# Fitting a nanobody to TerB

The target is TerB, or possibly one domain of it: MLGKLKQKLEGSMNRFKGKTDFLEAVCAAAALVAAADGEIEDAEIKATIQGISSNPVLAGAFPSRQIEQTLEQMFERTKGRAGRMGLYGEIDDIKDDPEMAETVYLTALDISESDGQIEPEEKAVLEKIAAKLGLNPANYDV

The starting binder is a 114-residue nanobody: QVQLVESGGGLVQAEGSLRLSCLVSGDIPGIYLLGWYRQAPGKQREFVARITLSGSTKYADSVRGRFTISKDNSKKTLYLQMGSLQPEDTAVYYCRLTFFGDYWGQGTQVTVSS

Here is the predicted structure of the unmutated complex.
Amino acid sequence: MLGKLKQKLEGSMNRFKGKTDFLEAVCAAAALVAAADGEIEDAEIKATIQGISSNPVLAGAFPSRQIEQTLEQMFERTKGRAGRMGLYGEIDDIKDDPEMAETVYLTALDISESDGQIEPEEKAVLEKIAAKLGLNPANYDV
Amino acid sequence: QVQLVESGGGLVQAEGSLRLSCLVSGDIPGIYLLGWYRQAPGKQREFVARITLSGSTKYADSVRGRFTISKDNSKKTLYLQMGSLQPEDTAVYYCRLTFFGDYWGQGTQVTVSS
């Protein structure tokens, strides 16, 4: 009985393990939101990556080094328009999985609010992410 | 199946305090939003506060500075600490969990008398 319940919970959290497309989508969304106000300085990037890497969704599904390496690549791609368009492409790639789509959006929301208030540029990025995923931000009180 | 059960409501005088609790039971499948909403008689249900998985919070303007949302993941419990209560805070307070749809509690009555 107890092992069955624990296995159910682990199976639910394990749904994303090994799903590289999910990891890339959530890291792309995180990087886009974190860099929305303008360029994030290199000194801040490491601290920001460490904060994002500790998010329970990511830490529960992937090894920390894999999360950190993926985020480093995604943050580099935020520095140019073509890079940012490609990041929205990573998000779009998982739109047809409703659980992944909502998880990516809620994780981006969680990250955008880590310092309290959502800034206008962060809100604009969250709206674009929701649109790519076919989600309505009004359902999440953004 | 997820169930939400609110408690801690009651009658309190203006300027008083209450702490609401919401126990979340059943299988909780991962990422979620938790929040408090309220509905006064004859009015639409309105947003009060919500908290993200990592603990980031948002409040309705009408309660900012007076109410504090928090959670205890180990107890599967959401809290709303309500201070400086006023008669306009009188409502049924509902707990909401958002994860692939919405789960709502049955509500707990808060009545603030002058």
């Amino acid at each position: 009985m107890l092992g069955k319940l624990k296995q159910k919970l682990e199976g639910s959290m394990n749904r994303f393990k090994g799903k590289t497309d999910f990891l890339e989508a959530v890291c792309a969304a995180a990087a886009l939101v974190a860099a929305a106000d303008g360029e994030i300085e290199d000194a801040e990037i490491k601290a920001t990556i460490q904060g994002i890497s500790s998010n329970p969704v990511l830490a529960g599904a992937f090894p920390s080094r894999q999360i950190e390496q993926t985020l480093e690549q995604m943050f580099e791609r935020t520095k140019g328009r073509a890079g940012r368009m490609g990041l929205y492409g990573e998000i779009d790639d998982i739109k047809d999985d409703p659980e992944m789509a909502e998880t990516v959006y809620l994780t981006a929301l969680d990250i955008s609010e880590s310092d309290g208030q959502i800034e206008p540029e962060e809100k604009a990025v969250l709206e674009k992410i929701a649109a790519k995923l076919g989600l309505n931000p009004a359902n999440y009180d953004v | 199946q997820v169930q939400l059960v609110e408690s801690g409501g009651g009658l309190v005088q203006a300027e008083g305090s209450l702490r609401l609790s919401c126990l979340v039971s059943g299988d909780i499948p991962g990422i979620y939003l938790l929040g408090w909403y309220r509905q006064a008689p004859g009015k639409q249900r309105e947003f009060v506060a919500r908290i993200t998985l990592s603990g980031s919070t948002k409040y309705a303007d009408s309660v900012r500075g007076r109410f504090t949302i928090s959670k205890d993941n180990s107890k599967k419990t959401l809290y709303l600490q309500m201070g400086s209560l006023q008669p306009e805070d009188t409502a049924v307070y509902y707990c909401r969990l958002t994860f692939f749809g919405d789960y709502w509690g049955q509500g707990t009555q808060v009545t603030v008398s002058s």

The site is a largely helical face of TerB, where Pro56, Leu106 and Tyr140 lie among acidic residues, including Glu99, Asp110, Glu113 and Asp141. Numbering is sequential along each chain and follows no antibody scheme.

Every structure and verdict here comes from a computer model, and none from an experiment. Each candidate is compared with the reference, the best design up to that point.

## Around target Asp110 and Asp141

Problem: A candidate changes binder threonine 52 to tryptophan and arginine 96 to histidine. Thr52 hydrogen-bonds to target Asp110, while Arg96 bonds to the target's Asn139 backbone and forms a salt bridge with Asp141. How does the pair fare?

Solution: It is disfavored by the calculation, which finds no reliable placement. Added bulk or lost charge could be responsible.

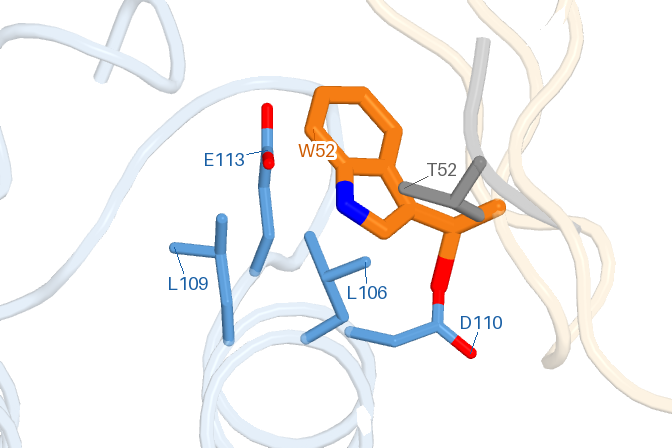
Threonine 52 to tryptophan near target Asp110 and Glu113, with the old side chain gray, the new one orange and target residues blue. Throughout, dashed lines are the polar contacts of just the one model drawn; the description keeps to bonds found in a majority of the models.

Problem: In CDR2, binder Ser56 rests on target Glu113 and hydrogen-bonds to its backbone. What does changing serine 56 to asparagine do?

Solution: The calculation favors it, and it becomes the reference. Asn56 still rests on Glu113 but now bonds to both the backbone and side chain of target Asp110, probably helped by its longer amide group.

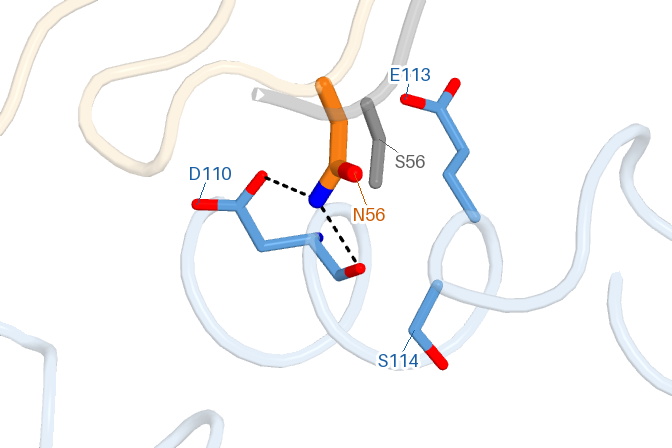
Serine 56 to asparagine beside target Asp110, Glu113 and Ser114.

Problem: In CDR1, binder Leu33 sits against target Leu106 and Tyr140. Does changing leucine 33 to arginine suit this acidic target?

Solution: It is disfavored, and the binder's position becomes uncertain. A long, charged side chain likely fits this hydrophobic patch poorly.

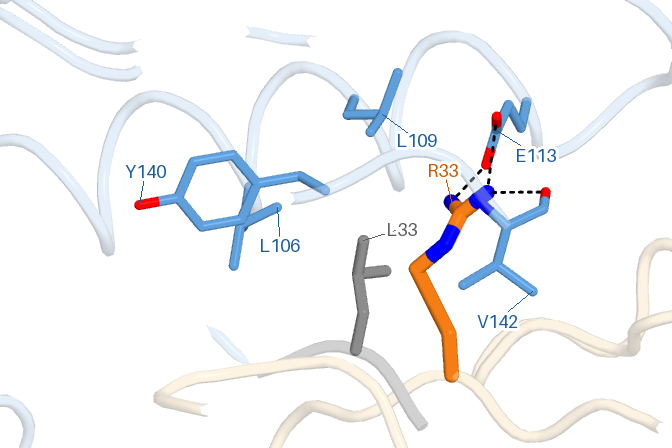
Leucine 33 to arginine near target Leu106, Leu109 and Tyr140.

Problem: Binder Lys58 hydrogen-bonds to the backbone of target Asp141. What follows from changing lysine 58 to threonine?

Solution: The calculation disfavors the candidate and cannot settle on a complex. Threonine lacks the charge and is probably too short to reach.

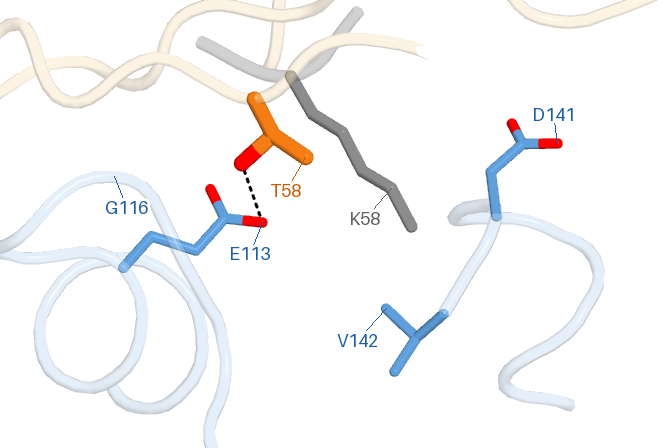
Lysine 58 to threonine near target Asp141 and Val142.

## The hydrophobic contacts of CDR3 and CDR1

Problem: Binder Phe100 lies against target Pro98 and Glu99, with a backbone hydrogen bond to Glu102. How is phenylalanine 100 to leucine judged?

Solution: It is strongly favored and carried forward. Leu100 keeps those contacts, binder Phe99 now meets target Glu99 and Glu102, and binder Arg50 gains a bond to the target's Asp141 backbone. The smaller side chain may let the binder seat better.

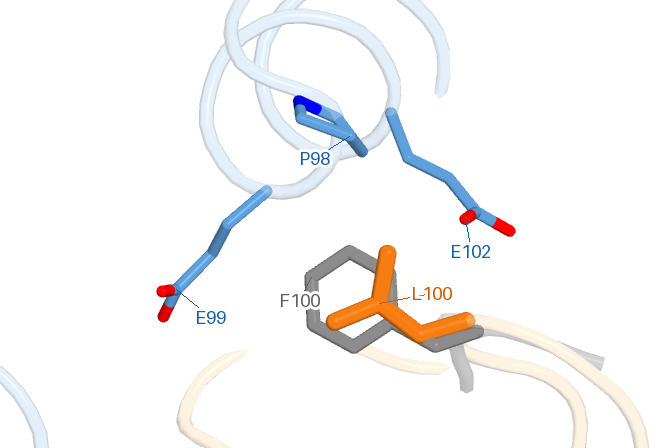
Phenylalanine 100 to leucine beside target Pro98, Glu99 and Glu102.

Problem: Binder Ile31 nestles against target Val57, Thr103, Leu106 and Thr107. Does changing isoleucine 31 to leucine matter?

Solution: The calculation disfavors it. The binder shifts, and Leu31 makes no lasting contact. The residues are isomers, so shape probably counts here.

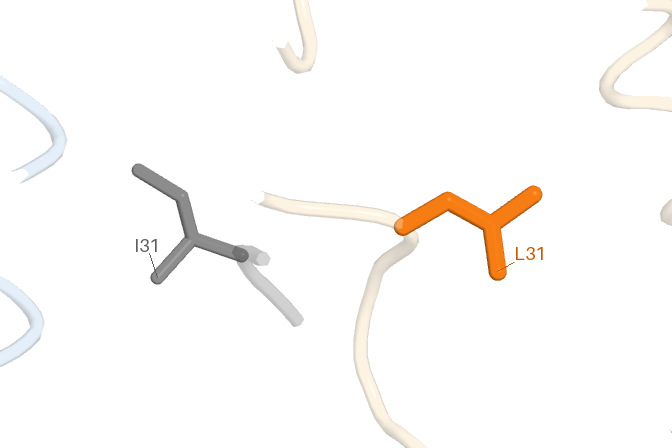
Isoleucine 31 to leucine, with the old binder overlaid on the new pose and no target residue close enough to draw.

## CDR2 and the middle of the site

Problem: Binder Thr52 touches and hydrogen-bonds to target Asp110, and binder Leu53 leans on target Pro56. What of threonine 52 to glutamine together with leucine 53 to aspartate?

Solution: This candidate is disfavored. Gln52 touches Asp110 and bonds to target Glu113, but Asp53 finds no stable partner. Trading hydrophobic contact for negative charge may hurt, though neither substitution is tested alone.

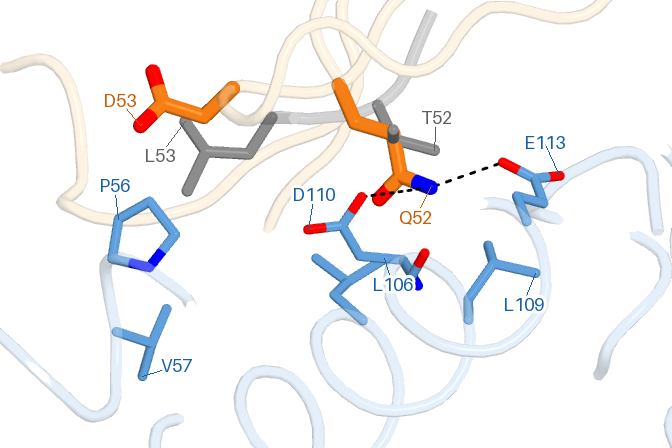
Threonine 52 to glutamine and leucine 53 to aspartate near target Pro56, Asp110 and Glu113.

Problem: Binder Asn56 bonds to target Asp110 and rests on Glu113, while binder Thr98 contacts target Tyr140. How do asparagine 56 to threonine and threonine 98 to serine fare together?

Solution: The calculation strongly disfavors them. Thr56 bonds to Asp110 and Glu113 but misses the Asp110 backbone, and Ser98 only grazes target Asn139 and Tyr140. Binder Arg50 and Ser54 also lose backbone-mediated bonds. Either shorter side chain could be loosening the fit.

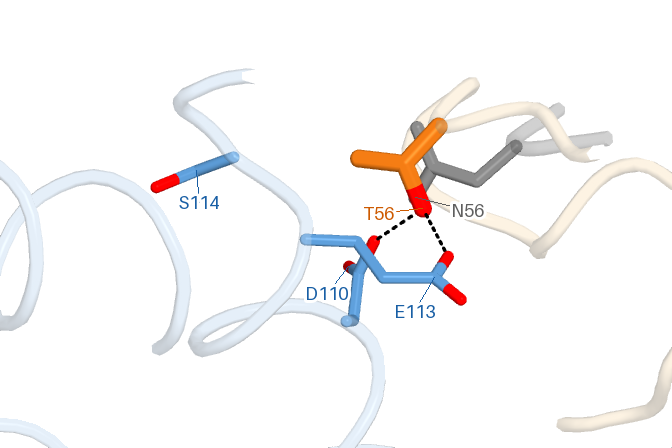
Asparagine 56 to threonine beside target Asp110, Glu113 and Ser114.

Problem: Binder Arg50 forms a salt bridge with target Glu113 and bonds to the Asp141 backbone. What happens on changing arginine 50 to histidine?

Solution: It is strongly disfavored, with no trustworthy arrangement of the chains. Shorter and mostly neutral, histidine probably cannot link both partners.

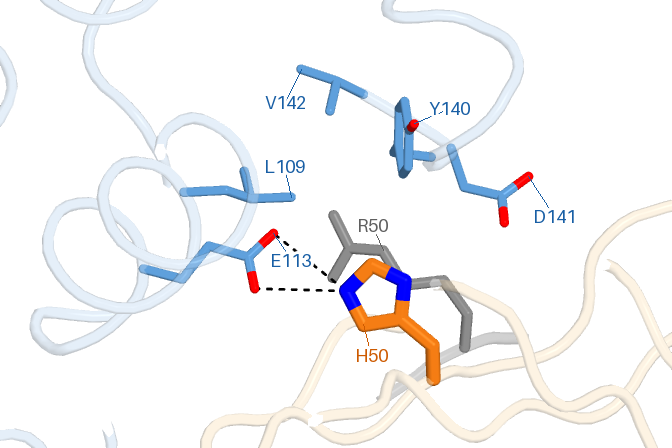
Arginine 50 to histidine near target Glu113 and Asp141.

Problem: Binder Leu33 still contacts target Leu106 and Tyr140. How does leucine 33 to isoleucine compare?

Solution: The calculation is about indifferent, so Leu33 stays. Ile33 keeps Leu106 but loses Tyr140, suggesting that a similarly sized aliphatic side chain suffices.

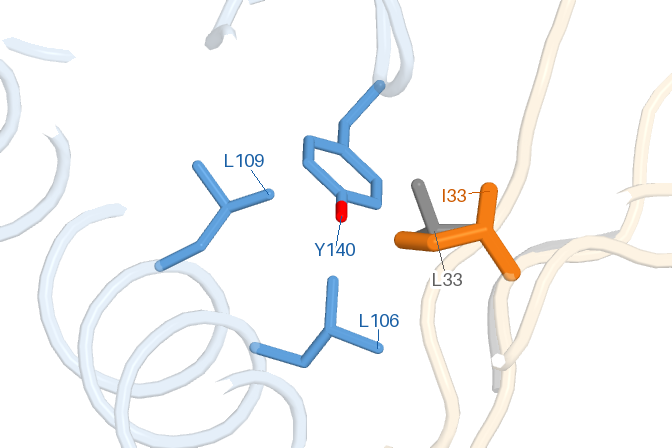
Leucine 33 to isoleucine beside target Leu106, Leu109 and Tyr140.

Problem: Given binder Arg50's links to target Glu113 and Asp141, what is the effect of arginine 50 to methionine?

Solution: The candidate is strongly disfavored, and no dependable pose emerges. Methionine is long and flexible, so arginine's charged, hydrogen-bonding tip is probably what matters.

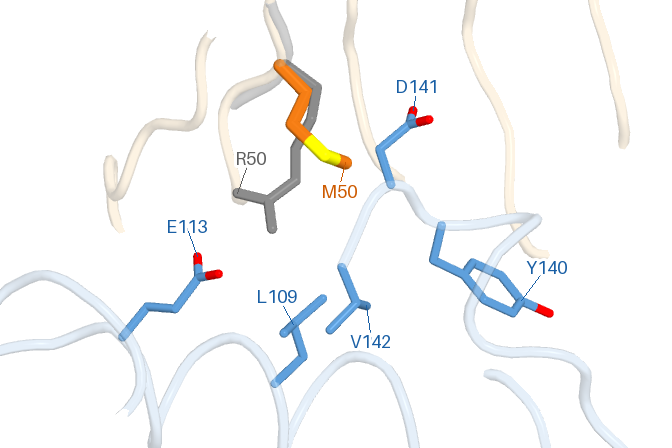
Arginine 50 to methionine, overlaid on the earlier pose, near target Glu113 and Asp141.

Problem: At binder Leu33, against target Leu106 and Tyr140, what does leucine 33 to phenylalanine bring?

Solution: The calculation strongly disfavors it. Phe33 keeps both contacts and adds target Leu109, yet binder Arg50, Lys58 and Arg96 lose bonds to the target backbone at Asp141, Val142 and Asn139, respectively. The ring may wedge the surfaces apart.

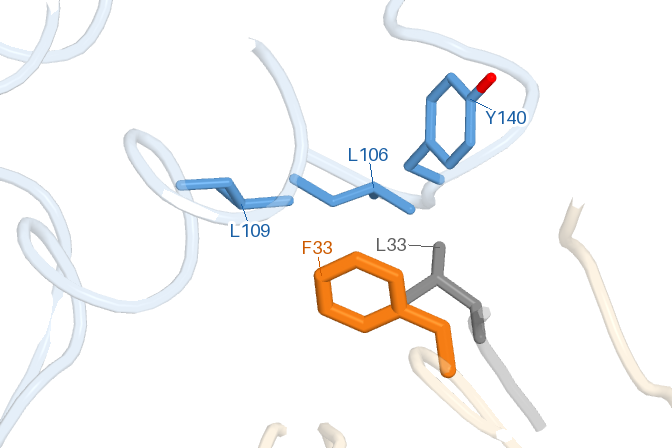
Leucine 33 to phenylalanine beside target Leu106, Leu109 and Tyr140.

## Across the three loops

Problem: Binder Leu53 touches target Pro56, while binder Leu100 meets target Pro98, Glu99 and, through its backbone, Glu102. How do leucine 53 to aspartate and leucine 100 to isoleucine fare?

Solution: The pair is strongly disfavored. Asp53 lies near the like-charged target Asp110, and Ile100 keeps the glutamates but loses Pro98. Repulsion and altered packing may both contribute.

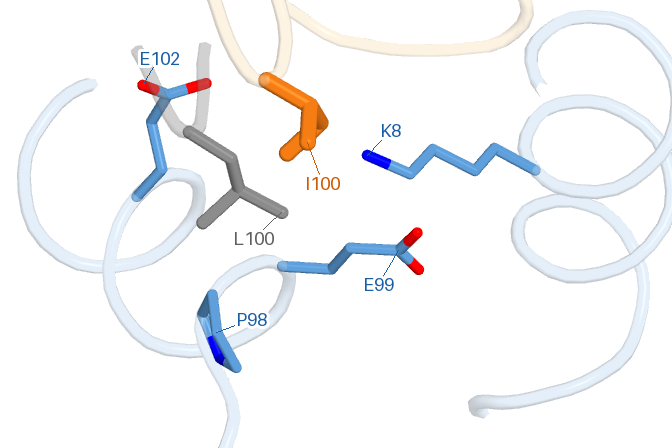
Leucine 100 to isoleucine near target Pro98, Glu99 and Glu102.

Problem: Binder Phe99 lies against target Glu99 and Glu102. What comes of phenylalanine 99 to arginine?

Solution: Favored by the calculation, this candidate becomes the reference. Arg99 touches target Glu99 and forms a salt bridge with it. A positive charge likely suits this acidic patch better than a neutral ring.

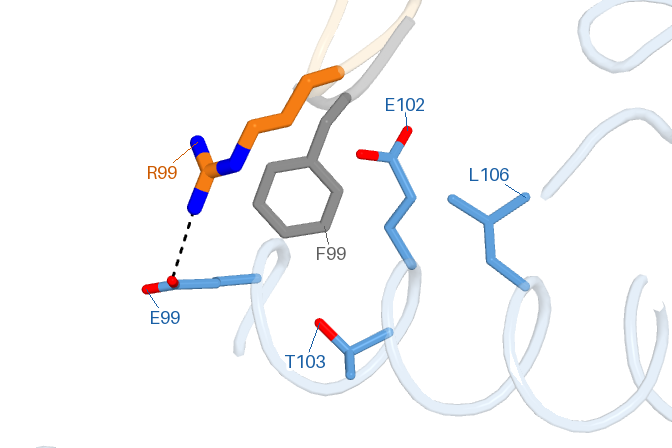
Phenylalanine 99 to arginine beside target Glu99 and Glu102.

Problem: Binder Ile31 now contacts target Thr103 and Leu106. How is isoleucine 31 to asparagine received?

Solution: It is strongly disfavored, leaving the docking unresolved. Since leucine also fares poorly, the position seems to need isoleucine's shape as well as its hydrophobicity.

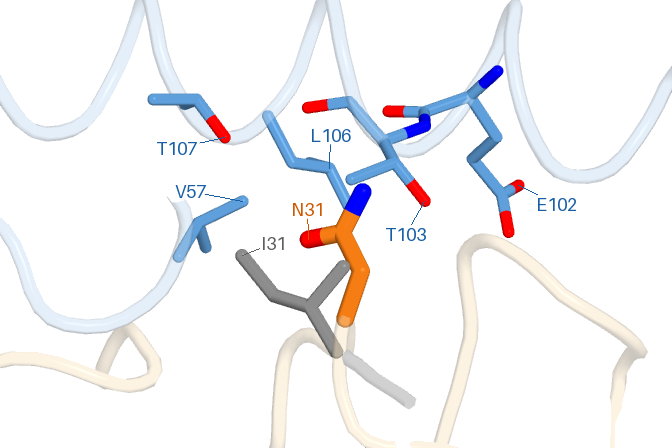
Isoleucine 31 to asparagine, overlaid on the earlier pose, near target Thr103 and Leu106.

Problem: Binder Leu33 contacts target Leu106 and Tyr140, and binder Arg50 links target Glu113 and Asp141. What about leucine 33 to tyrosine with arginine 50 to tryptophan?

Solution: The calculation strongly disfavors the combination and offers no credible complex. Earlier candidates suggest that either the ring at 33 or the missing arginine could suffice.

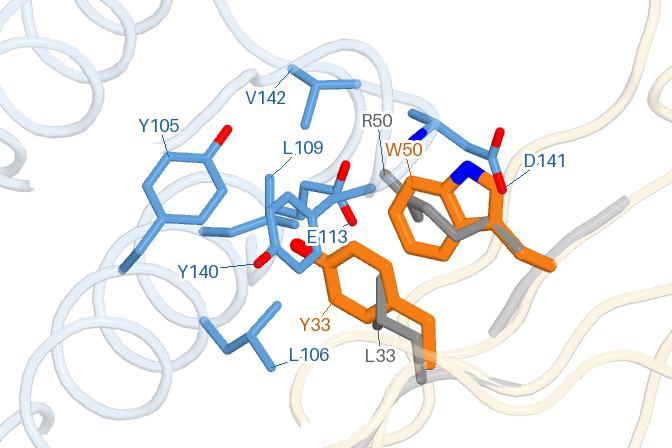
Leucine 33 to tyrosine and arginine 50 to tryptophan, overlaid on the earlier pose, near target Leu106, Glu113 and Tyr140.

Problem: Binder Thr52 bonds to target Asp110, and binder Leu53 now touches target Leu5, Leu9 and Pro56. How do threonine 52 to glutamine and leucine 53 to tryptophan fare?

Solution: The calculation favors them, and both are kept. Gln52 again touches Asp110 and bonds to target Glu113, while Trp53 spreads over target Ser54, Asn55, Pro56 and Asp110. Binder Ser54 and Lys58 each give up a hydrogen bond. The broad ring may explain the contrast with the Gln52–Asp53 pair, but the reference has also changed, and neither substitution is isolated.

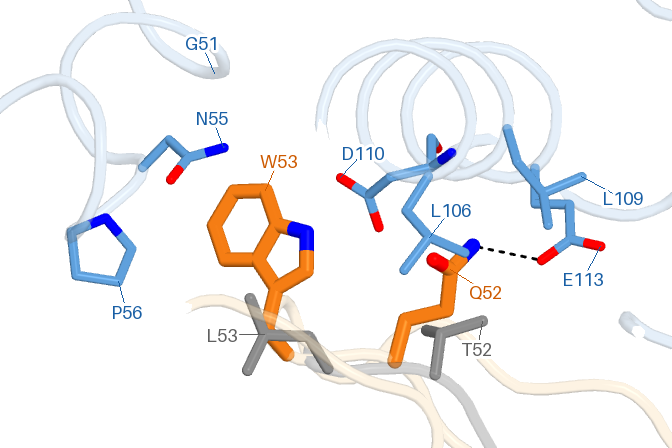
Leucine 53 to tryptophan and threonine 52 to glutamine near target Asn55, Pro56, Asp110 and Glu113.

## The whole interface

The best design carries Gln52, Trp53, Asn56, Arg99 and Leu100. It is strongly favored over the start, and its interface is predicted with confidence.

Its sequence is: QVQLVESGGGLVQAEGSLRLSCLVSGDIPGIYLLGWYRQAPGKQREFVARIQWSGNTKYADSVRGRFTISKDNSKKTLYLQMGSLQPEDTAVYYCRLTRLGDYWGQGTQVTVSS

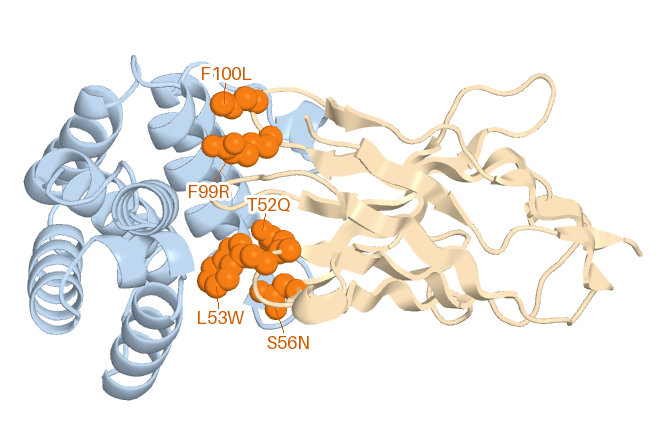
The final complex, with the target pale blue, the binder pale orange and side chains that differ from the start as orange spheres.

The predictions favor a compact hydrophobic center, with binder Ile31 on target Thr103 and Leu106, and leucine or isoleucine at binder position 33. Around it they favor positive side chains: binder Arg50 for target Glu113 and the Asp141 backbone, Lys58 for that same backbone, and Arg99 for target Glu99. Binder Arg96, paired with target Asp141, probably belongs with them, though it is never changed alone.

At the edges, the calculation prefers binder Asn56 bonding to target Asp110, Leu100 beside target Pro98, and Gln52 with Trp53 spanning target Glu113, Asp110 and Pro56. It argues against rings or charge at binder position 33, leucine or asparagine at 31, losing Arg50 or Lys58, and, more tentatively, an acidic residue at 53.